# Mutating a minibinder against a cyclophilin TM1367-like protein

The target is a cyclophilin TM1367-like domain-containing protein from a Pseudomonadota bacterium.

Target sequence: MPTEYLRSSSRPPAKRDLRERAARAEPTSRLVTIQAGKVSIRARLLDTPTADRIWRALPIFSTAELWGQGEVFFETHLESGRERSARVIVEPGVIVYSPDRDVIGIPFGRTPISKAGEIRLWSPSNIWAEALDDVSVFRTVRPGEKVEVRRVESAPRQGR

Starting binder sequence: MTLKEIVMKVKSEEDLKKVMEKYGVSEEQIKDVGNDLFDIYVKEGYSEEIQEVLKILLDYLYGQ

All structures here are predicted, and every verdict on binding is computed from their interfaces rather than measured.

## Round 1

What does L58V, in helix 4, do to the starting binder?

Prediction: The variant is expected to be a much stronger binder. The starting design has no reliable placement on the target, whereas this one docks with V58 against target I113 and W122. Valine is shorter than leucine, which suggests that space here is limited. This variant becomes the template, the best design so far, on which further mutations are made.

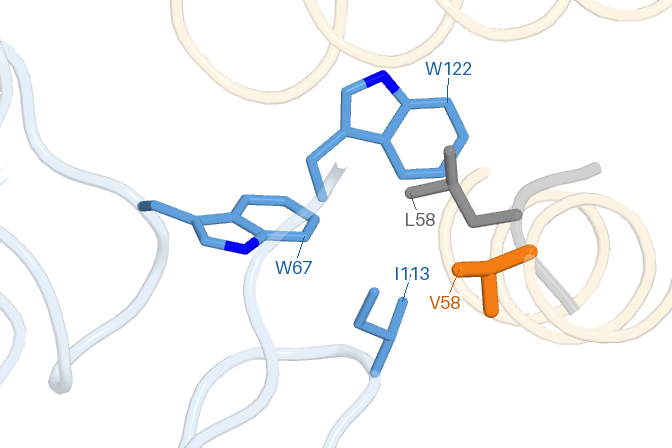
L58V beside target W67, I113 and W122, with the old side chain in gray, the new one in orange and target residues in blue. Only one of the repeated predictions is pictured each time, with dashes for its possible hydrogen bonds; only those that persist from model to model count as bonds in the text.

## Round 2

How does the template respond to D36Y in helix 3?

Prediction: Binding is expected to stay about the same. Neither aspartate nor tyrosine keeps a steady contact with the target, so the added ring seems to have nothing to grip. Elsewhere, binder Q51 gains a hydrogen bond to the backbone of target P112, with no clear benefit. The template keeps D36.

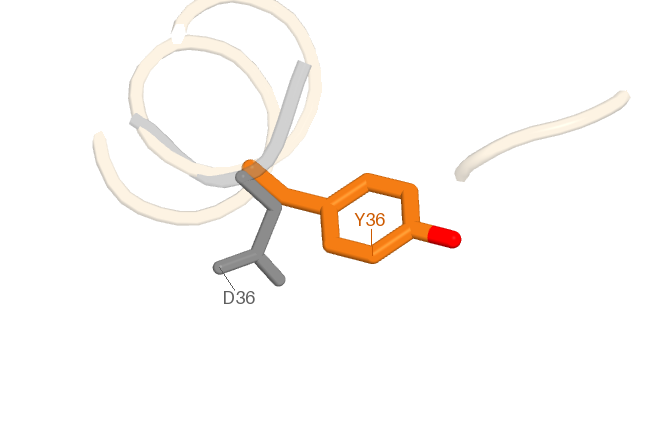
D36Y, with no target residue near enough to be drawn.

## Round 3

What if N35D in helix 3 joins V58I and D59K in helix 4?

Prediction: A much weaker binder is expected, with no dependable docking. In the template, N35 hydrogen-bonds to target W122, V58 rests against target I113 and W122, and D59 forms a salt bridge with target K115. Lysine at 59 could turn attraction into repulsion, and isoleucine may crowd position 58, but the three effects cannot be separated. None is kept.

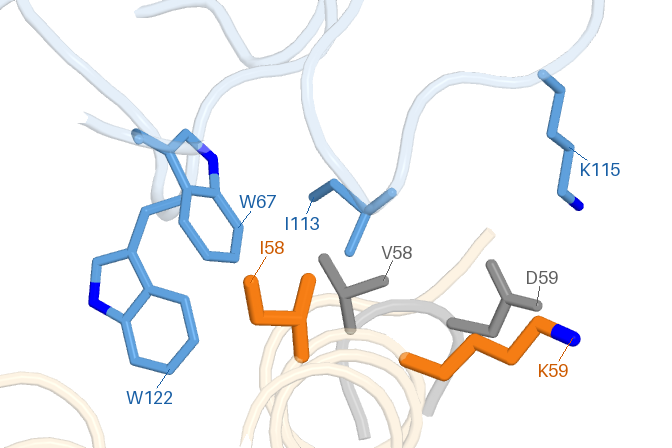
V58I and D59K with target W67, I113, K115 and W122.

## Round 4

How do E13K in helix 2, N35D in helix 3 and Q51K in helix 4 fare together?

Prediction: This variant is expected to be a far weaker binder and is dropped. It cannot be placed on the target with confidence. Binder E13 has no lasting target contact, so the likelier causes are the new charges replacing N35, which hydrogen-bonds to target W122, and Q51, which lies against target P112.

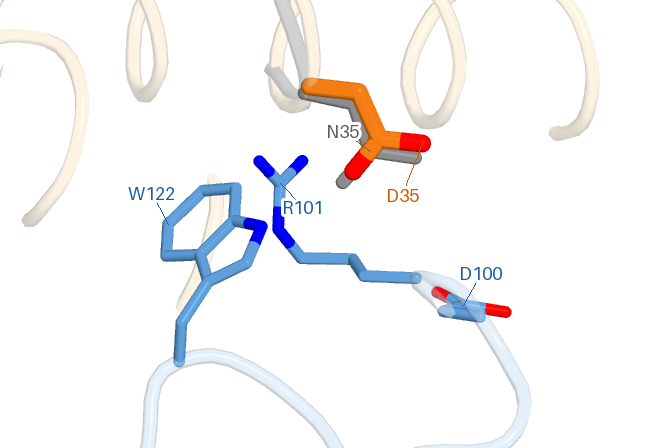
N35D, overlaid on the template's pose, near target D100, R101 and W122.

## Round 5

What comes of Y41I in helix 3?

Prediction: The mutation is expected to give a much weaker binder. Binder Y41 touches both W67 and P112 of the target, while isoleucine reaches only W67. Binder L54 also loses its contact with that tryptophan. A short, branched side chain apparently cannot span the surface that the ring covers, and Y41 stays.

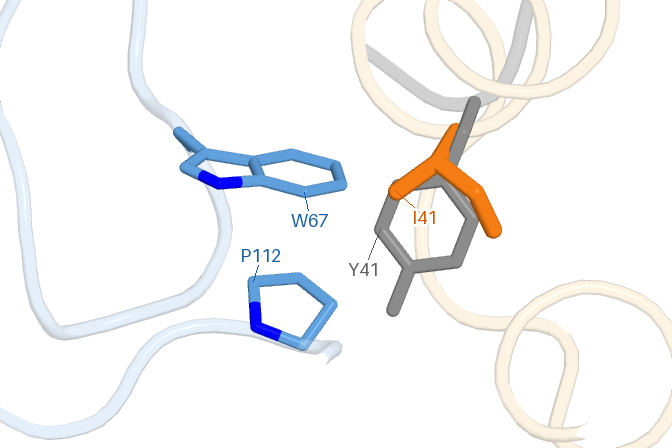
Y41I with target W67 and P112.

## Round 6

What is the effect of L54F in helix 4?

Prediction: The expected result is a far weaker binder. Leucine sits against target W67 and W122, and phenylalanine keeps both while adding target I113. The contacts therefore do not explain the loss, although the larger ring may fit awkwardly beside the tryptophans. The template retains L54.

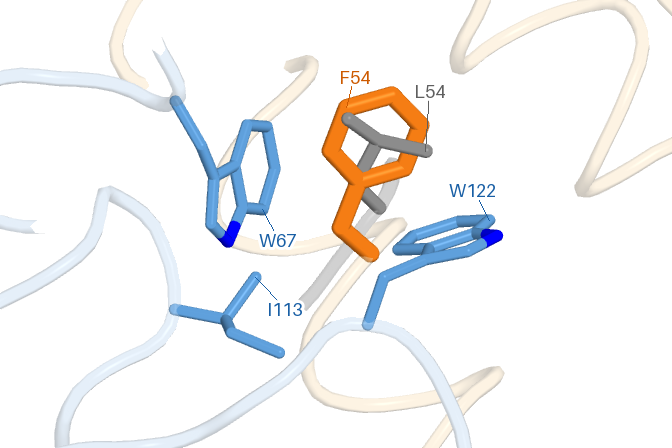
L54F among target W67, I113 and W122.

## Round 7

What happens when helix 3 takes E27K, N35F and F38P?

Prediction: The design is expected to be a much weaker binder, and no convincing complex emerges. Binder E27 has no steady partner on the target, but N35 bonds to target W122, and F38 nestles among target W67, F73, R101 and W122. Proline removes that ring and may distort the helix, while phenylalanine at 35 has no side-chain group for hydrogen bonding. Either could account for the loss, and the template stands.

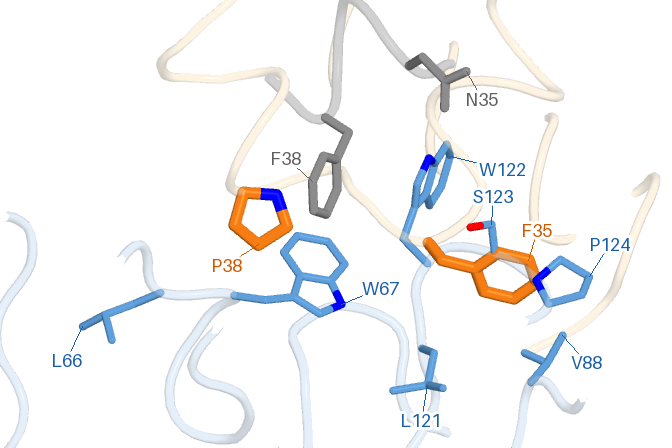
F38P and N35F, overlaid on the template's pose, with target residues including W67, V88 and W122.

## Round 8

Where do D32K and V42L in helix 3, plus Y62R in helix 4, lead?

Prediction: They are expected to make a far weaker binder and are not kept. The binder shifts on the target. Its residue 62 leaves target D100, S123 and P124, gaining a hydrogen bond to the backbone of target I113 and a salt bridge with target E118, but pressing close to the like charges of target K115 and R120. Binder residue 42 keeps target F73 and trades E65 for R101, while residue 32 still has no steady contact.

New contacts form through binder Y41, Y46 and K55, but K31 loses target D100, F38 loses target F73 and Y41 loses target P112. Repulsion and these losses plausibly outweigh the gains.

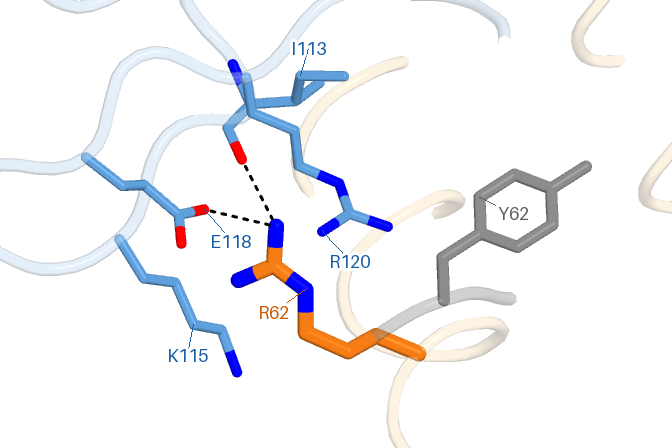
Y62R, with the template overlaid on the new pose, near target I113, K115, E118 and R120.

## Round 9

What about N35D and V42Y in helix 3 with Y62I in helix 4?

Prediction: A much weaker binder is expected, with no reliable placement. All three mutations alter contacts: N35 with target W122, V42 with target E65 and F73, and Y62 with target D100, S123 and P124. Added bulk at 42 or the missing ring at 62 may contribute, but no mutation can be singled out. The template is unchanged.

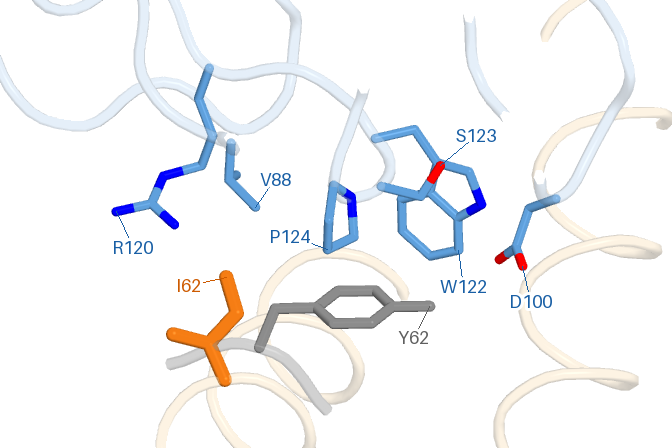
Y62I, overlaid on the template's pose, with target residues including D100, S123 and P124.

## Round 10

How does Y62K in helix 4 fare alone?

Prediction: This variant is expected to be a far weaker binder, and its docking is uncertain. Binder Y62 hydrogen-bonds to target D100 and lies against target S123 and P124. A flexible, charged lysine is probably a poor substitute for a flat ring on that loop. Y62 is retained.

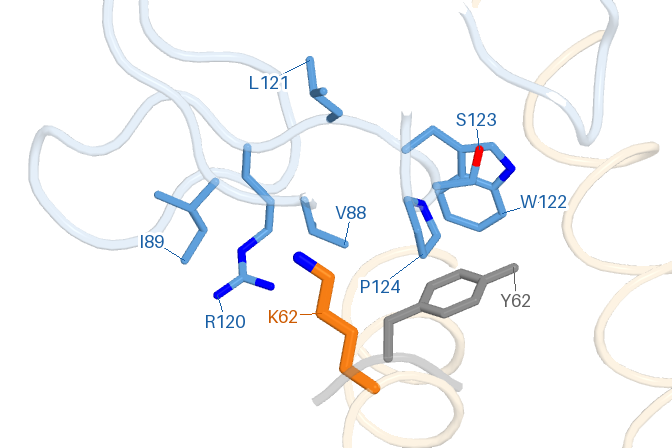
Y62K, overlaid on the template's pose, with target residues including R120, S123 and P124.

## Round 11

What follows from G34V and N35W in helix 3 and Q51F in helix 4?

Prediction: Together they are expected to yield a much weaker binder, without a trustworthy pose. In the template, G34 grazes target W122, N35 hydrogen-bonds to it, and Q51 meets target P112. Every replacement is bulkier, so crowding is a reasonable guess, though its location is unresolved. All three are discarded.

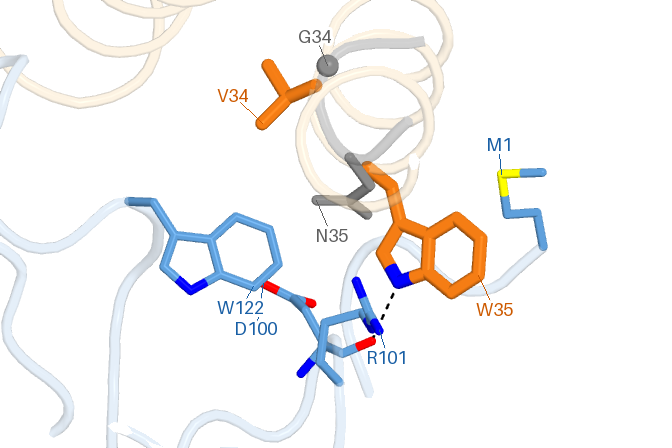
N35W and G34V with target M1, D100, R101 and W122.

## Round 12

What does Y41M do in helix 3?

Prediction: The design is expected to be a weaker binder, though the drop is smaller than with isoleucine. Like tyrosine, methionine reaches both target W67 and P112, which may soften the loss. Binder V42 gains contact with target W67 and Q51 bonds to the backbone of target P112, but L54 again loses W67. The aromatic ring seems to fit best, and the template keeps it.

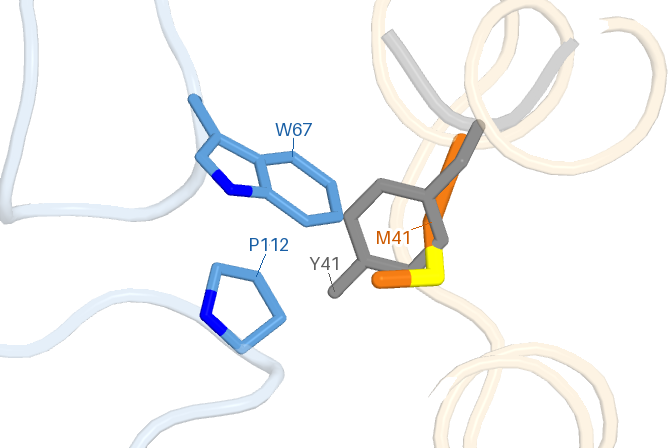
Y41M with target W67 and P112.

## Round 13

How does K31M in helix 3 combine with L57I and Y62F in helix 4?

Prediction: The variant is expected to be about as strong a binder as the template, which stays. M31 gives up the salt bridge to target D100 but leans on D100 and W122. Binder residue 57 only brushes target W122 either way. F62 loses the hydrogen bond to target D100, keeps S123 and P124, and adds V88, while binder Q51 gains its bond to the backbone of target P112. The ring at 62 seems to matter more than the hydroxyl, although the mutations could be offsetting one another.

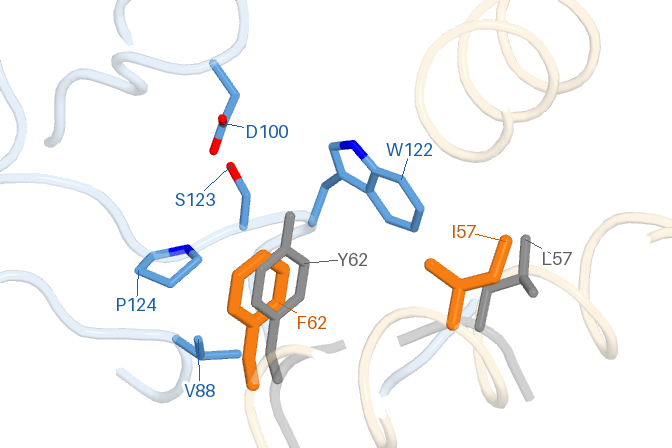
Y62F and L57I with target V88, D100, W122, S123 and P124.

## Round 14

What results from Q51I in helix 4?

Prediction: A far weaker binder is expected, one that no longer docks convincingly. Binder Q51 rests on target P112 and, in some variants, hydrogen-bonds to its backbone. Isoleucine lacks both the reach and the amide, either of which may matter here. Q51 remains.

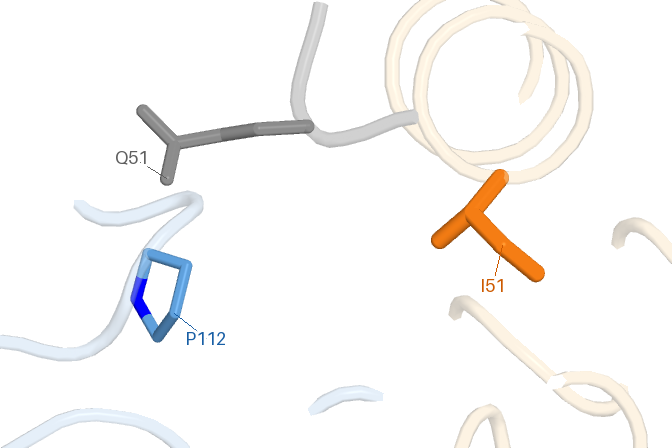
Q51I, overlaid on the template's pose, beside target P112.

## Round 15

How does the template take D59I in helix 4?

Prediction: Little change in binding is expected. The salt bridge with target K115 gives way to a glancing contact, and binder Q51 picks up the backbone hydrogen bond to target P112. The salt bridge thus appears dispensable, as solvent-exposed ones often are. The mutation is not carried forward.

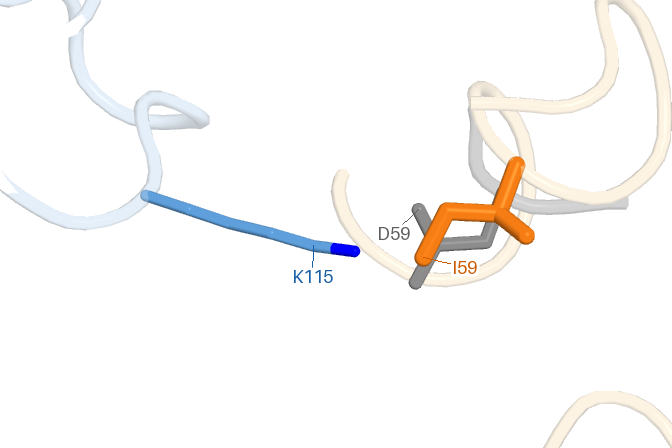
D59I beside target K115.

## Round 16

What happens with V42F in helix 3?

Prediction: This design is expected to be a much weaker binder, with no well-defined place on the target. Binder V42 fits against target E65 and F73, both in strands. That surface may have too little give for a phenyl ring, a reading consistent with the losses in the combinations containing V42L and V42Y. Valine stays.

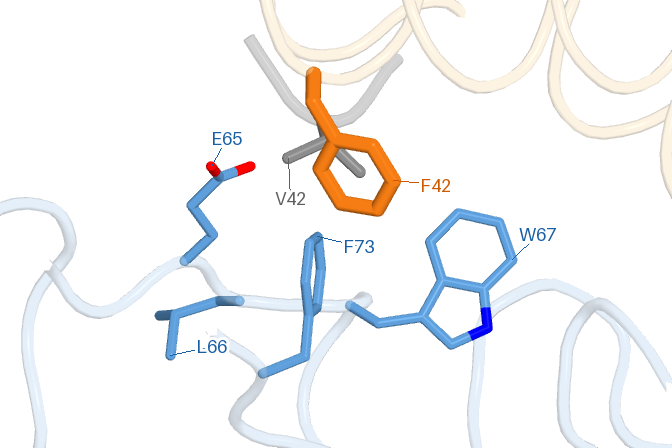
V42F with target E65, L66, W67 and F73.

## Round 17

What do N35W and F38Y in helix 3 do alongside V58I in helix 4?

Prediction: The combination is expected to be a far weaker binder, and it cannot be docked reliably. Binder N35, F38 and V58 all contact target W122, and each grows larger. They may overfill the space around that tryptophan, though their separate effects are unknown. The template carries on without them.

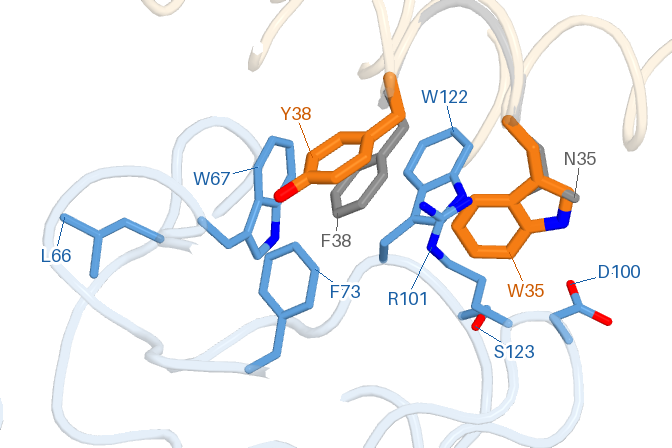
F38Y and N35W, overlaid on the template's pose, with target residues including W67, F73, R101 and W122.

## Round 18

What comes of E44N in helix 3, S47N in the following loop and V58A in helix 4?

Prediction: This variant is expected to be a much stronger binder. Binder positions 44 and 47 make no steady target contact before or after. Where V58 presses on target I113 and W122, alanine only skims those residues and R120. A smaller, helix-favoring side chain may let the binder settle better, in keeping with L58V, but the contacts alone do not explain the gain and the asparagines may contribute. All three mutations enter the template.

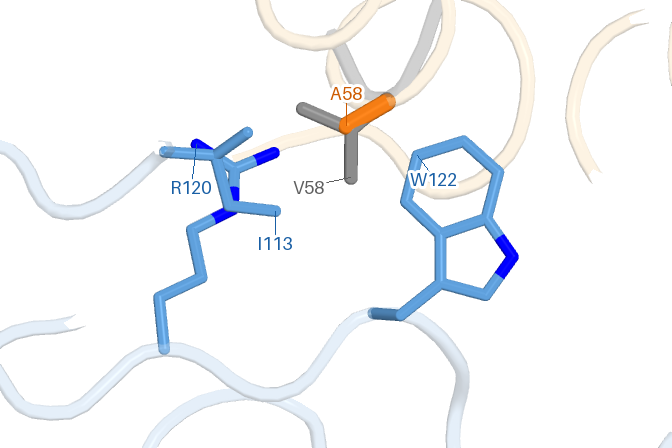
V58A with target I113, R120 and W122.

## Round 19

How does the new template respond to K31I and N35V in helix 3 and Y62D in helix 4?

Prediction: It is expected to become a far weaker binder, lacking a credible pose. The new side chains cannot reproduce the salt bridge from K31 to target D100, the hydrogen bond from N35 to target W122, or the ring of Y62 on target S123 and P124. These losses probably add up, though their shares are unknown. None of the mutations is kept.

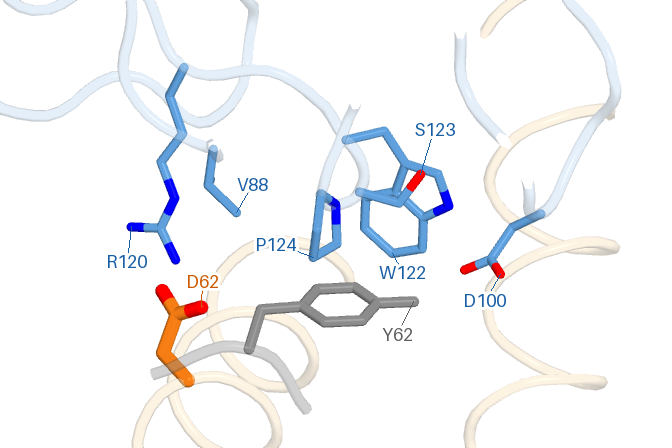
Y62D, overlaid on the template's pose, with target residues including D100, W122, S123 and P124.

## What does this target want from a binder?

The best design is the round 18 template, which differs from the start by E44N, S47N and L58A. Its interface is confidently predicted, and it is expected to be a much stronger binder than the starting design.

Final binder sequence: MTLKEIVMKVKSEEDLKKVMEKYGVSEEQIKDVGNDLFDIYVKNGYNEEIQEVLKILADYLYGQ

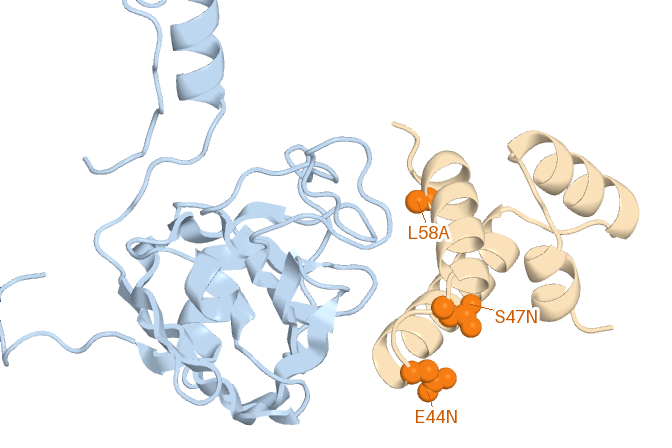
The final complex, with the target in pale blue, the binder in pale orange and the side chains that differ from the start as orange spheres.

The predictions favor a snug fit of binder helices 3 and 4 around target W67 and W122. Binder F38 and L54 touch both tryptophans, and the small, polar N35 hydrogen-bonds to W122. Every variant that changes N35 or F38 is predicted to be much weaker, although neither is changed alone. Around this core, the favored binder residues are tyrosine at 41 spanning target W67 and P112, compact valine at 42 on target F73, glutamine at 51 on target P112, and an aromatic ring at 62 on target S123 and P124. Position 58 appears to suit a small side chain.

In the final model, binder K31 forms a salt bridge with target D100, D39 with target R101, and D59 with target K115 and R120, although the bridges at 31 and 59 look replaceable in the earlier template. Binder K55 and Q64 add contacts with target I113 and K115, respectively.

The predictions argue against extra bulk at binder positions 42, 54 and 58, against removing the rings at 41 and 62, and against isoleucine at 51. They favor side chains that suit the available space over those that simply touch more of the target.